# Fitting a helical minibinder to a PTS EIIA domain

The site on this PTS EIIA type-1 domain-containing protein, from Peptostreptococcaceae, posed a problem of mixed chemistry. Nonpolar side chains on strands and loops lay beside a pair of histidines, with acidic groups around the edges. A binder had to cover the oily surface while accommodating its polar neighbours.

Target sequence: MFPIFKKKKKQEVITSCISGKIVPIEKVNDGVFSAKILGEGVGIYPHEEIVLSPCDGEIVSVMQETKHAIGIKTSNNMEILIHVGINTVSMKGLGFDIFVKEGDKVSKGDKLISFSRTLIKDNNLDDVVIMVVTNSDQFENIDFKTDIDEVSNDTIILSLDNK

Starting binder, 72 residues: DEEEEEEEEEMEEIKALIKELRKSHEKEIEEADEDEKEKKRRAFIDLLIRIADDFQENGGEPVLKYLLPQLQ

Co-folded model of the target and the binder:
Amino acid sequence: MFPIFKKKKKQEVITSCISGKIVPIEKVNDGVFSAKILGEGVGIYPHEEIVLSPCDGEIVSVMQETKHAIGIKTSNNMEILIHVGINTVSMKGLGFDIFVKEGDKVSKGDKLISFSRTLIKDNNLDDVVIMVVTNSDQFENIDFKTDIDEVSNDTIILSLDNK
Amino acid sequence: DEEEEEEEEEMEEIKALIKELRKSHEKEIEEADEDEKEKKRRAFIDLLIRIADDFQENGGEPVLKYLLPQLQ
């Protein structure tokens, strides 16, 4: 049976922001993201050192001094927070670079953050890349696909219909 | 075991407080002038990032005792 194009609603499509091993957010060992305090999400143990935009959207937050986190808003008002590592704010921006600023419009695959995995590990920190939807309560049935062990920026990890 | 129960209570308090902050923030955005809406959205996301960072480093108690009462 051939798939038929789904007519009518625009889907919200979110890909992985980095190549790596995806896990459910509960398996991130940080105590705050893993408890879903900031929303539904995933962790990605990275194979690379560059975070790419997981979607088309607008940059709404950039941690200018510490450079470890970015917020993105999609056209459907989904707010995605990308946070590189656990406790990496303590590195005070060392080993991180940001390539966008607040207000920038981005497309899927645009470069957002580069980071040094070696420097994170030399500081005895975890380099897991965390993606959460901070306004998860505004969307029905957020269900990240975490049964697909390995992901890339071409891998869809969340699909939602507009409401 | 008592420490684990106290940490669970703190975590539940923090979840509830973040829900209240989110509700209050959404109301502020709706009521704001159009040119202020984006600034308020950015400020809230920045706050969430700072809350997460403080939790990862220090646990929930410093956030509960100091920051959250000032944000309500």

Binder helix 2 crossed the target's strands and reached its His68 and His83, while helix 1 ran past the loop carrying target Ile37. Each mutant was made from the working design, the best so far, and compared with it. All structures and binding changes here were computed predictions, and none came from a bench experiment.

## Helix 2 near the histidine pair

The first mutant combined p.Ile45Tyr with p.Gln56Lys and gave a large predicted loss. Binder Ile45 had rested against target Ser61; tyrosine spread to Val60, Gly71 and Glu79 and hydrogen-bonded to the Ile72 backbone. Lysine at binder position 56 stayed beside target Asp30 but gave up glutamine's contact with Ile86 and its hydrogen bond to the Asn87 backbone. Either the bulky ring or the lysine may have fitted poorly.

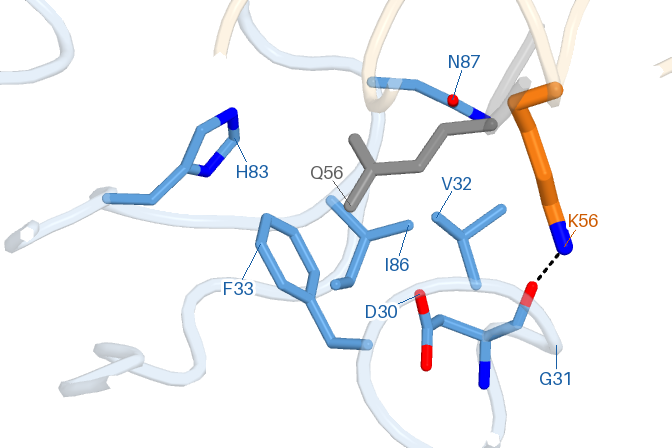
The p.Gln56Lys site near target Asp30, Ile86 and Asn87, with the old side chain gray, the new one orange and target residues blue. Here and below, any dashes link polar atoms that lie close in one sampled model; the description keeps to bonds found in a majority of the models.

With p.Asp33Gly and p.Gln56Glu, predicted binding was essentially unchanged, and the starting design stayed. Binder position 33 lay in a loop with no lasting hold on the target. Glu56 brought a negative charge close to target Asp30 and lost glutamine's hydrogen bonds. The contacts did not explain this tolerance, but it suggested that those bonds were dispensable.

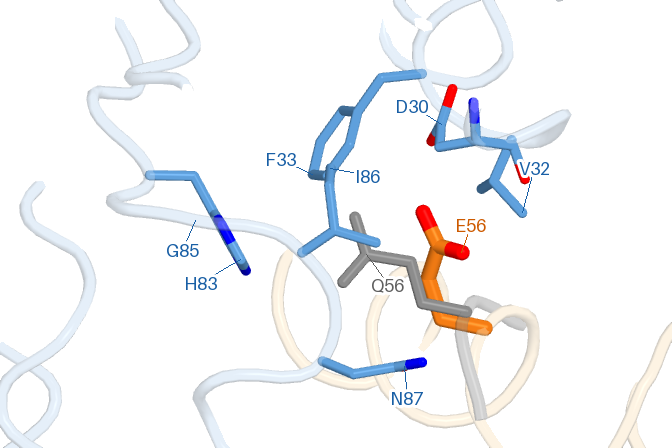
The p.Gln56Glu site with target Asp30, Val32 and Asn87.

Pairing p.Arg22Ser with p.Asp53Gly produced a large predicted loss, and the binder could no longer be placed reliably. Binder Arg22 had hydrogen-bonded to the backbone of target Thr134, and binder Asp53 to target His68 and His83. A carboxylate suits histidines because it can accept hydrogen bonds from their rings. Both mutations stripped away polar anchors, and glycine also tends to weaken a helix.

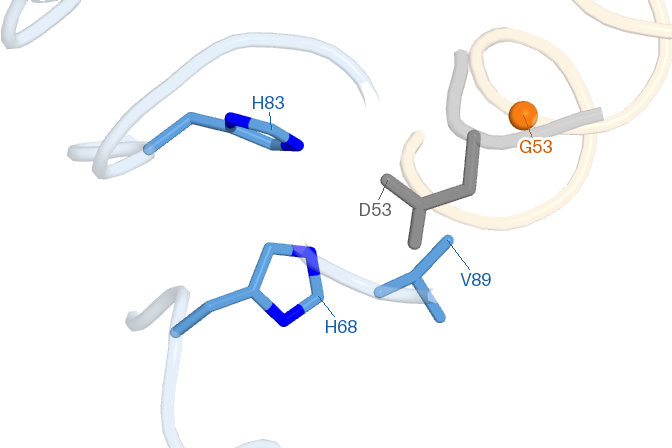
The p.Asp53Gly site with target His68, His83 and Val89.

## The strands and their charged rim

A predicted gain came from p.Glu38Lys with p.Arg42His. Binder Glu38 had formed a salt bridge with target Lys73 but sat near the like-charged Glu58, which the new lysine only grazed. At binder position 42, arginine's salt bridge to target Glu58 gave way to a histidine hydrogen bond with Glu102. Relief of repulsion and a new polar pairing were both plausible causes. This mutant became the working design.

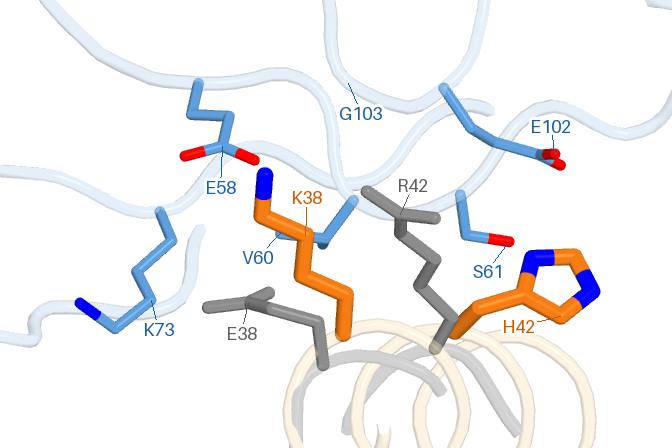
The p.Arg42His and p.Glu38Lys sites with target Glu58, Lys73 and Glu102.

The combination of p.Ile18Asn, p.Ile45Leu, p.Asp53Met and p.Phe55Leu brought a large predicted loss and left no trustworthy model of the complex. Binder Ile18 had lightly met target Ile37 and Leu38, Ile45 had touched target Ser61 and Glu79, and Phe55 had covered target Gly31 and Val32. Methionine could not reproduce Asp53's bonds to the histidines, a reasonable suspect, although the other mutations could have contributed.

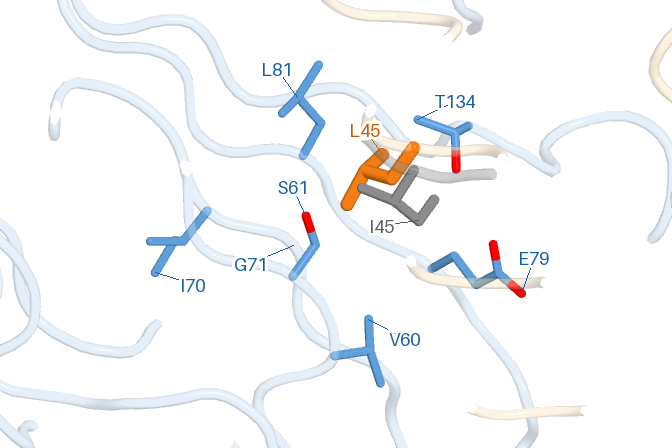
The p.Ile45Leu site with target Ser61, Glu79 and Leu81.

Introducing p.Met11Ile, p.Arg22Ile, p.His25Glu and p.Arg41Phe together also caused a large predicted loss. Binder Arg22 had by then been bonding to target Glu79 and Thr134, whereas isoleucine found no stable partner. Binder Ile11 lost methionine's contact with target Ile37, and Glu25 lost histidine's faint contact with target Glu79. Binder Phe41 removed a positive charge near target Lys73 and lay across Val60 and Glu79. Each mutation lowered the binder's grip on, or attraction to, this side of the site, with the apparent exception of the extra packing from Phe41.

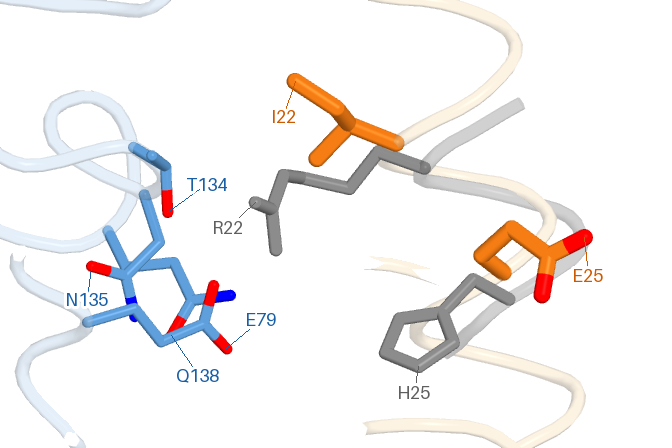
The p.Arg22Ile and p.His25Glu sites with target Glu79, Thr134 and Asn135.

The mutant carrying p.Met11Leu and p.Ile45Met left predicted binding about level and was not kept. Binder Leu11 preserved the contacts with target Ala35 and Ile37. Flexible Met45 reached beyond target Ser61 to Gly71, Leu81 and Thr134, but binder Arg22 lost its salt bridge to target Glu79. Wider packing and weaker polar contact may have offset each other.

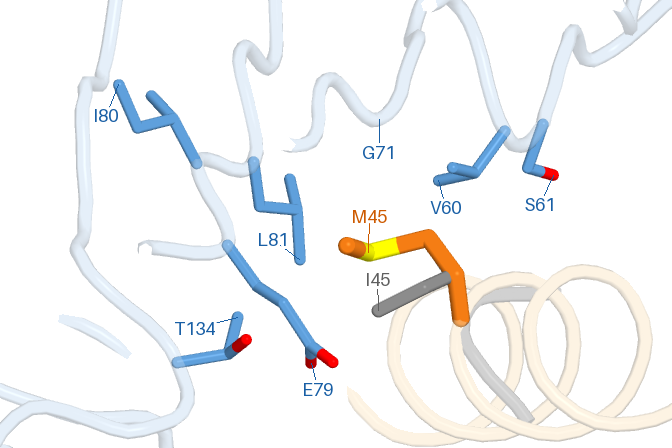
The p.Ile45Met site with target Ser61, Gly71, Leu81 and Thr134.

For p.Arg22Lys, p.Arg50Glu, p.Ala52Phe and p.Phe55Ser, the result was a large predicted loss. Binder Lys22 still bonded to target backbone but lacked the Glu79 salt bridge, and position 50 had no regular partner before or after. Binder Ala52 had sat against target Phe33; phenylalanine extended to Asp30, Val32 and His83, perhaps crowding them. Binder Ser55 only brushed target Val32, leaving a nonpolar patch less covered.

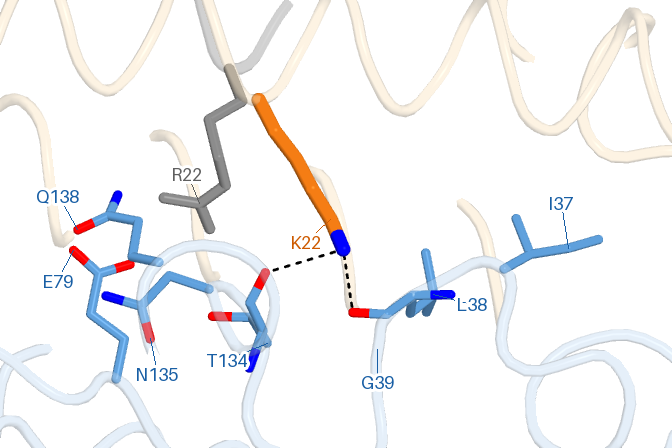
The p.Arg22Lys site with target Leu38, Glu79 and Thr134.

Two chemically conservative mutations, p.Ile45Leu and p.Ile49Leu, led to a large predicted loss. Binder Leu45 touched target Val60, Ser61 and Gly71 but no longer Glu79. Leu49 met the same target residues as isoleucine had: Met63, Ala69 and Leu81. These contacts offered little explanation. Leucine branches farther from the backbone, however, so it can fill the same space differently.

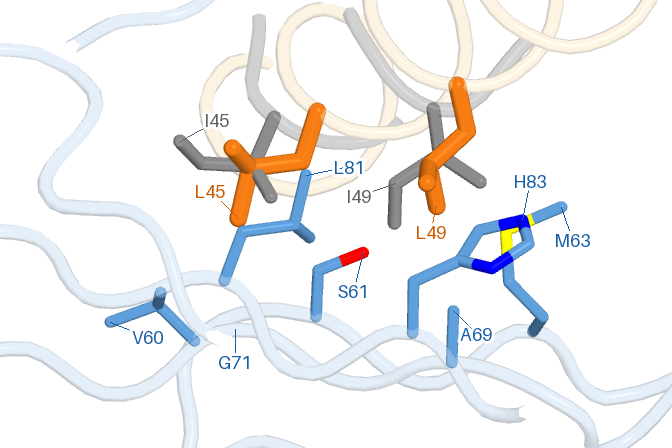
The p.Ile49Leu and p.Ile45Leu sites with target Ser61, Met63, Ala69 and Leu81.

## The target's loops and the adjoining nonpolar patch

A large predicted loss followed p.Ile14His, p.Ile49Val, p.Asp53Phe and p.Gln56Ile, with no dependable binding position. Binder Ile14 had touched target Ile37, and valine shortened the side chain facing target Met63 and Leu81. Binder Phe53 and Ile56 offered hydrocarbon where the target presented its histidines and Asp30. As with the earlier replacements of Asp53, the placement failed, but that mutation was never tested alone.

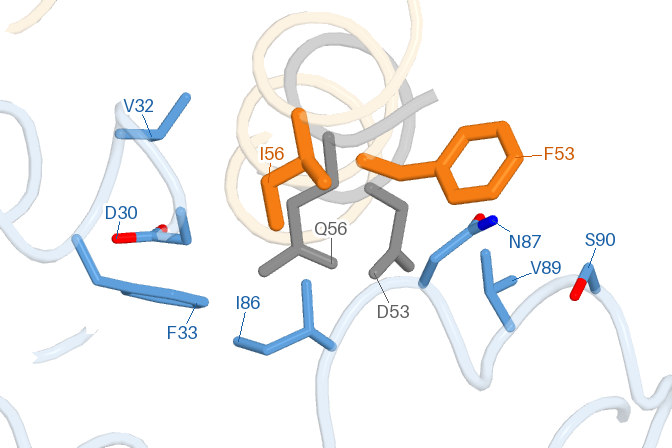
The p.Gln56Ile and p.Asp53Phe sites with target Asp30, Asn87 and Val89.

Predicted binding held steady with p.Met11Asn and p.Lys38Gln, so the working design remained. Binder Asn11 kept contact with target Ile37 while losing Ala35, and neutral Gln38 hydrogen-bonded to target Glu58. Position 38 therefore seemed not to require a positive charge, and position 11 appeared to accept a polar residue.

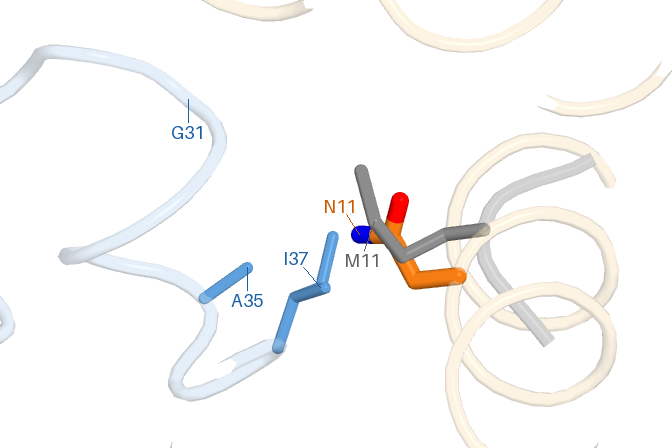
The p.Met11Asn site with target Ala35 and Ile37.

Combining p.Ala52Gly and p.Gln56Arg gave a large predicted loss. Glycine removed the binder methyl group that had met target Phe33 and made only glancing contacts with Val32 and Leu38. Binder Arg56 formed a salt bridge with target Asp30 but left Ile86. An attractive charge pair thus did not ensure improvement, possibly because glycine left a gap or loosened the helix.

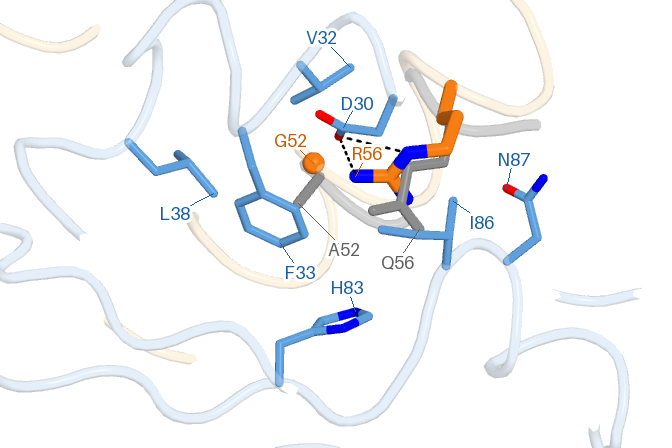
The p.Gln56Arg and p.Ala52Gly sites with target Asp30, Val32, Phe33 and Leu38.

The pair p.Ile49Leu and p.Arg50Tyr registered a large predicted loss. Binder Leu49 again met target Met63, Ala69 and Leu81, while Tyr50, like the arginine before it, had no consistent target partner. Leu49 was common to this mutant and the earlier double leucine, which suggested that isoleucine's shape mattered even though the neighbours were unchanged.

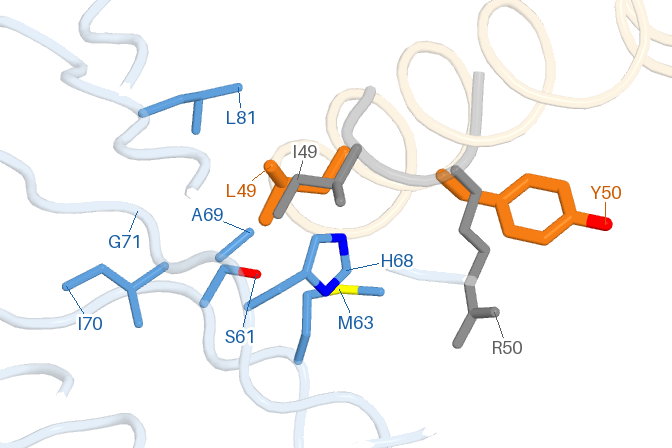
The p.Ile49Leu and p.Arg50Tyr sites with target Met63, Ala69 and Leu81.

With p.Lys38Arg and p.Ala52Pro, the predicted loss was large. Binder Arg38 made a salt bridge with target Glu58, and Pro52 touched target Val32 and Leu38 as well as Phe33. Proline lacks the backbone hydrogen needed for regular helical bonding, however, and may have distorted helix 2 immediately before binder Asp53. Binder Gln56 also lost its hydrogen bond to target Asp30.

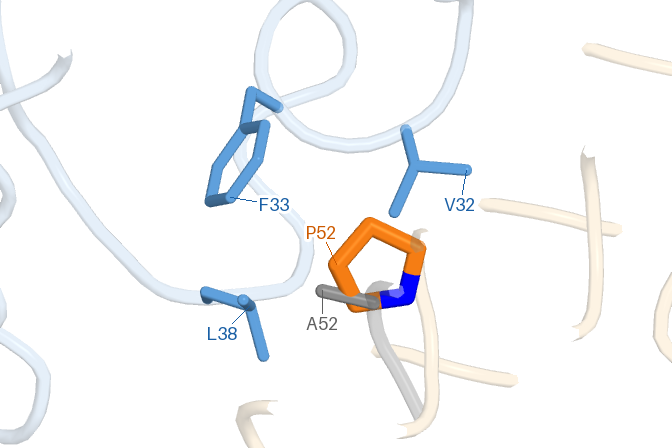
The p.Ala52Pro site with target Val32, Phe33 and Leu38.

## Helix 1 and the surface around target Glu79

Together, p.Lys15Arg, p.Ile45Met, p.Glu57Gln and p.Pro69Lys yielded a predicted gain and became part of the working design. Binder Arg15 retained contact with target Ile37 and hydrogen-bonded to the Ala35 backbone. Met45 spanned target Val60, Ser61, Gly71, Glu79, Leu81 and Thr134, far more than isoleucine had covered. Binder Gln57 settled against target Val89, while position 69 stayed off the interface. Since Met45 had earlier been part of a neutral mutant, it could not take sole credit.

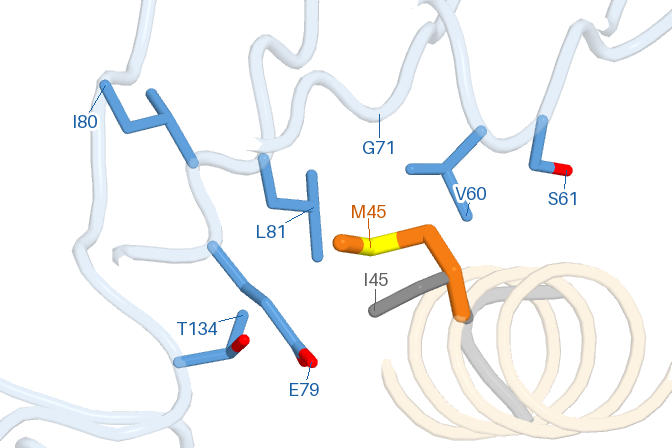
The p.Ile45Met site with target Val60, Ser61, Glu79, Leu81 and Thr134.

Adding p.Met11Leu and p.Arg22Ile resulted in a predicted loss. Binder Leu11 slipped away from target Ile37. Ile22 only skimmed target Ile37 and Leu38, surrendering arginine's bonds to Glu79 and Thr134. Because leucine at position 11 had been tolerated before, removal of the long, charged hydrogen-bond donor seemed the likelier cause.

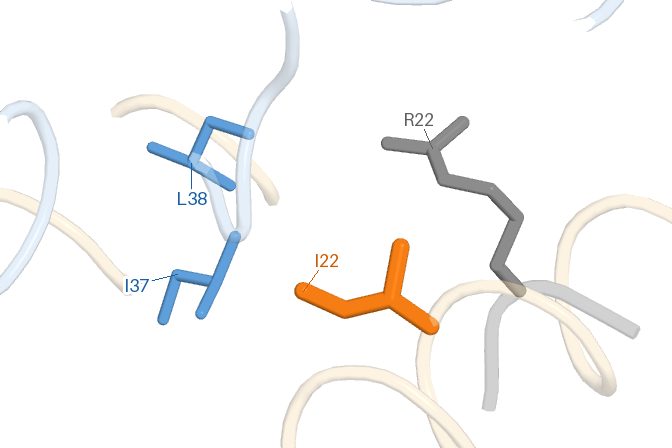
The p.Arg22Ile site with target Ile37 and Leu38, the old binder overlaid on the new pose.

The mutations p.Glu26Lys and p.Phe44His delivered a predicted gain and were kept. Binder Lys26 lay against target Gln138 in place of glutamate's hydrogen bond, and His44 lightly touched target Glu79 where phenylalanine had made no persistent contact. Nearby, binder His25 gained a hydrogen bond to target Glu79, and Arg22 formed a salt bridge with target Asp137. A less negative, more polar face may have suited this acidic edge, with much of the benefit arriving through neighbouring residues.

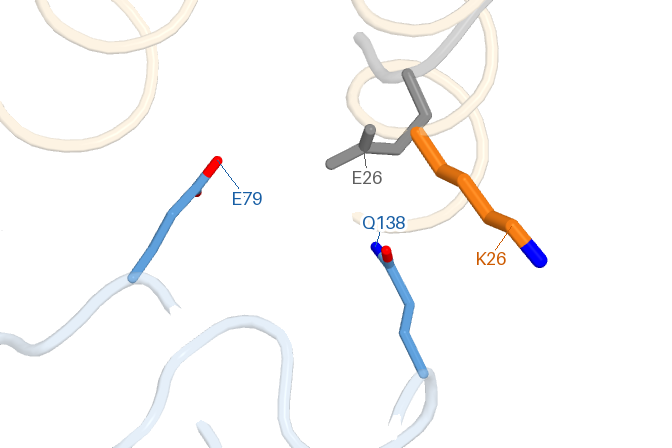
The p.Glu26Lys site with target Glu79 and Gln138.

## What the target asks of a binder

That mutant was the best design overall, with a confidently modelled interface and a large predicted gain over the start. It carried p.Lys15Arg, p.Glu26Lys, p.Glu38Lys, p.Arg42His, p.Phe44His, p.Ile45Met, p.Glu57Gln and p.Pro69Lys.

Final sequence: DEEEEEEEEEMEEIRALIKELRKSHKKEIEEADEDEKKKKRHAHMDLLIRIADDFQQNGGEPVLKYLLKQLQ

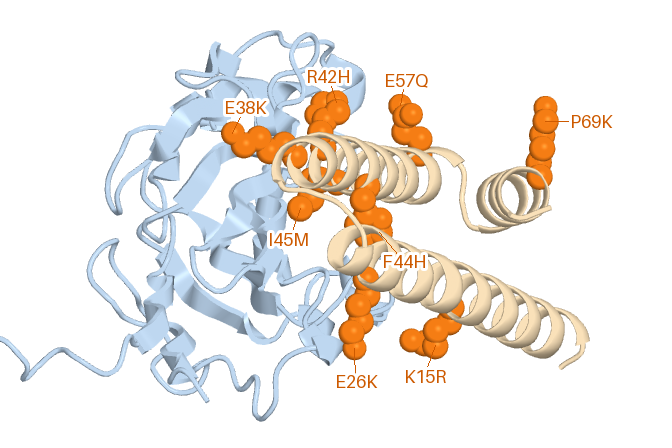
The whole final complex, with the target pale blue, the binder pale orange and side chains that differ from the start shown as orange spheres.

Although mutations were always tested in groups, the predictions favored a closely fitted centre on binder helix 2. It comprised Ile49 against target Met63, Ala69 and Leu81, a small Ala52 against target Phe33, and the Asp53 carboxylate facing target His68 and His83. Flexible Met45 covered the target's strands, and aromatic Phe55 covered target Val32.

Around that centre, the predictions favored hydrogen-bond donors and positive or neutral side chains. Binder Arg22 reached target backbone and Asp137, Arg15 reached the Ala35 backbone, and Lys38 and His42 faced target Glu58 and Glu102. Binder position 11 was comparatively forgiving, and position 56 accepted glutamine or glutamate.

The predictions argued against replacing binder Arg22 or Asp53, putting leucine at 49, or placing glycine, proline or a large ring at 52. Mutants with lysine or arginine at binder position 56 also fared poorly, so a nearby target acid was not reason enough to add a positive charge.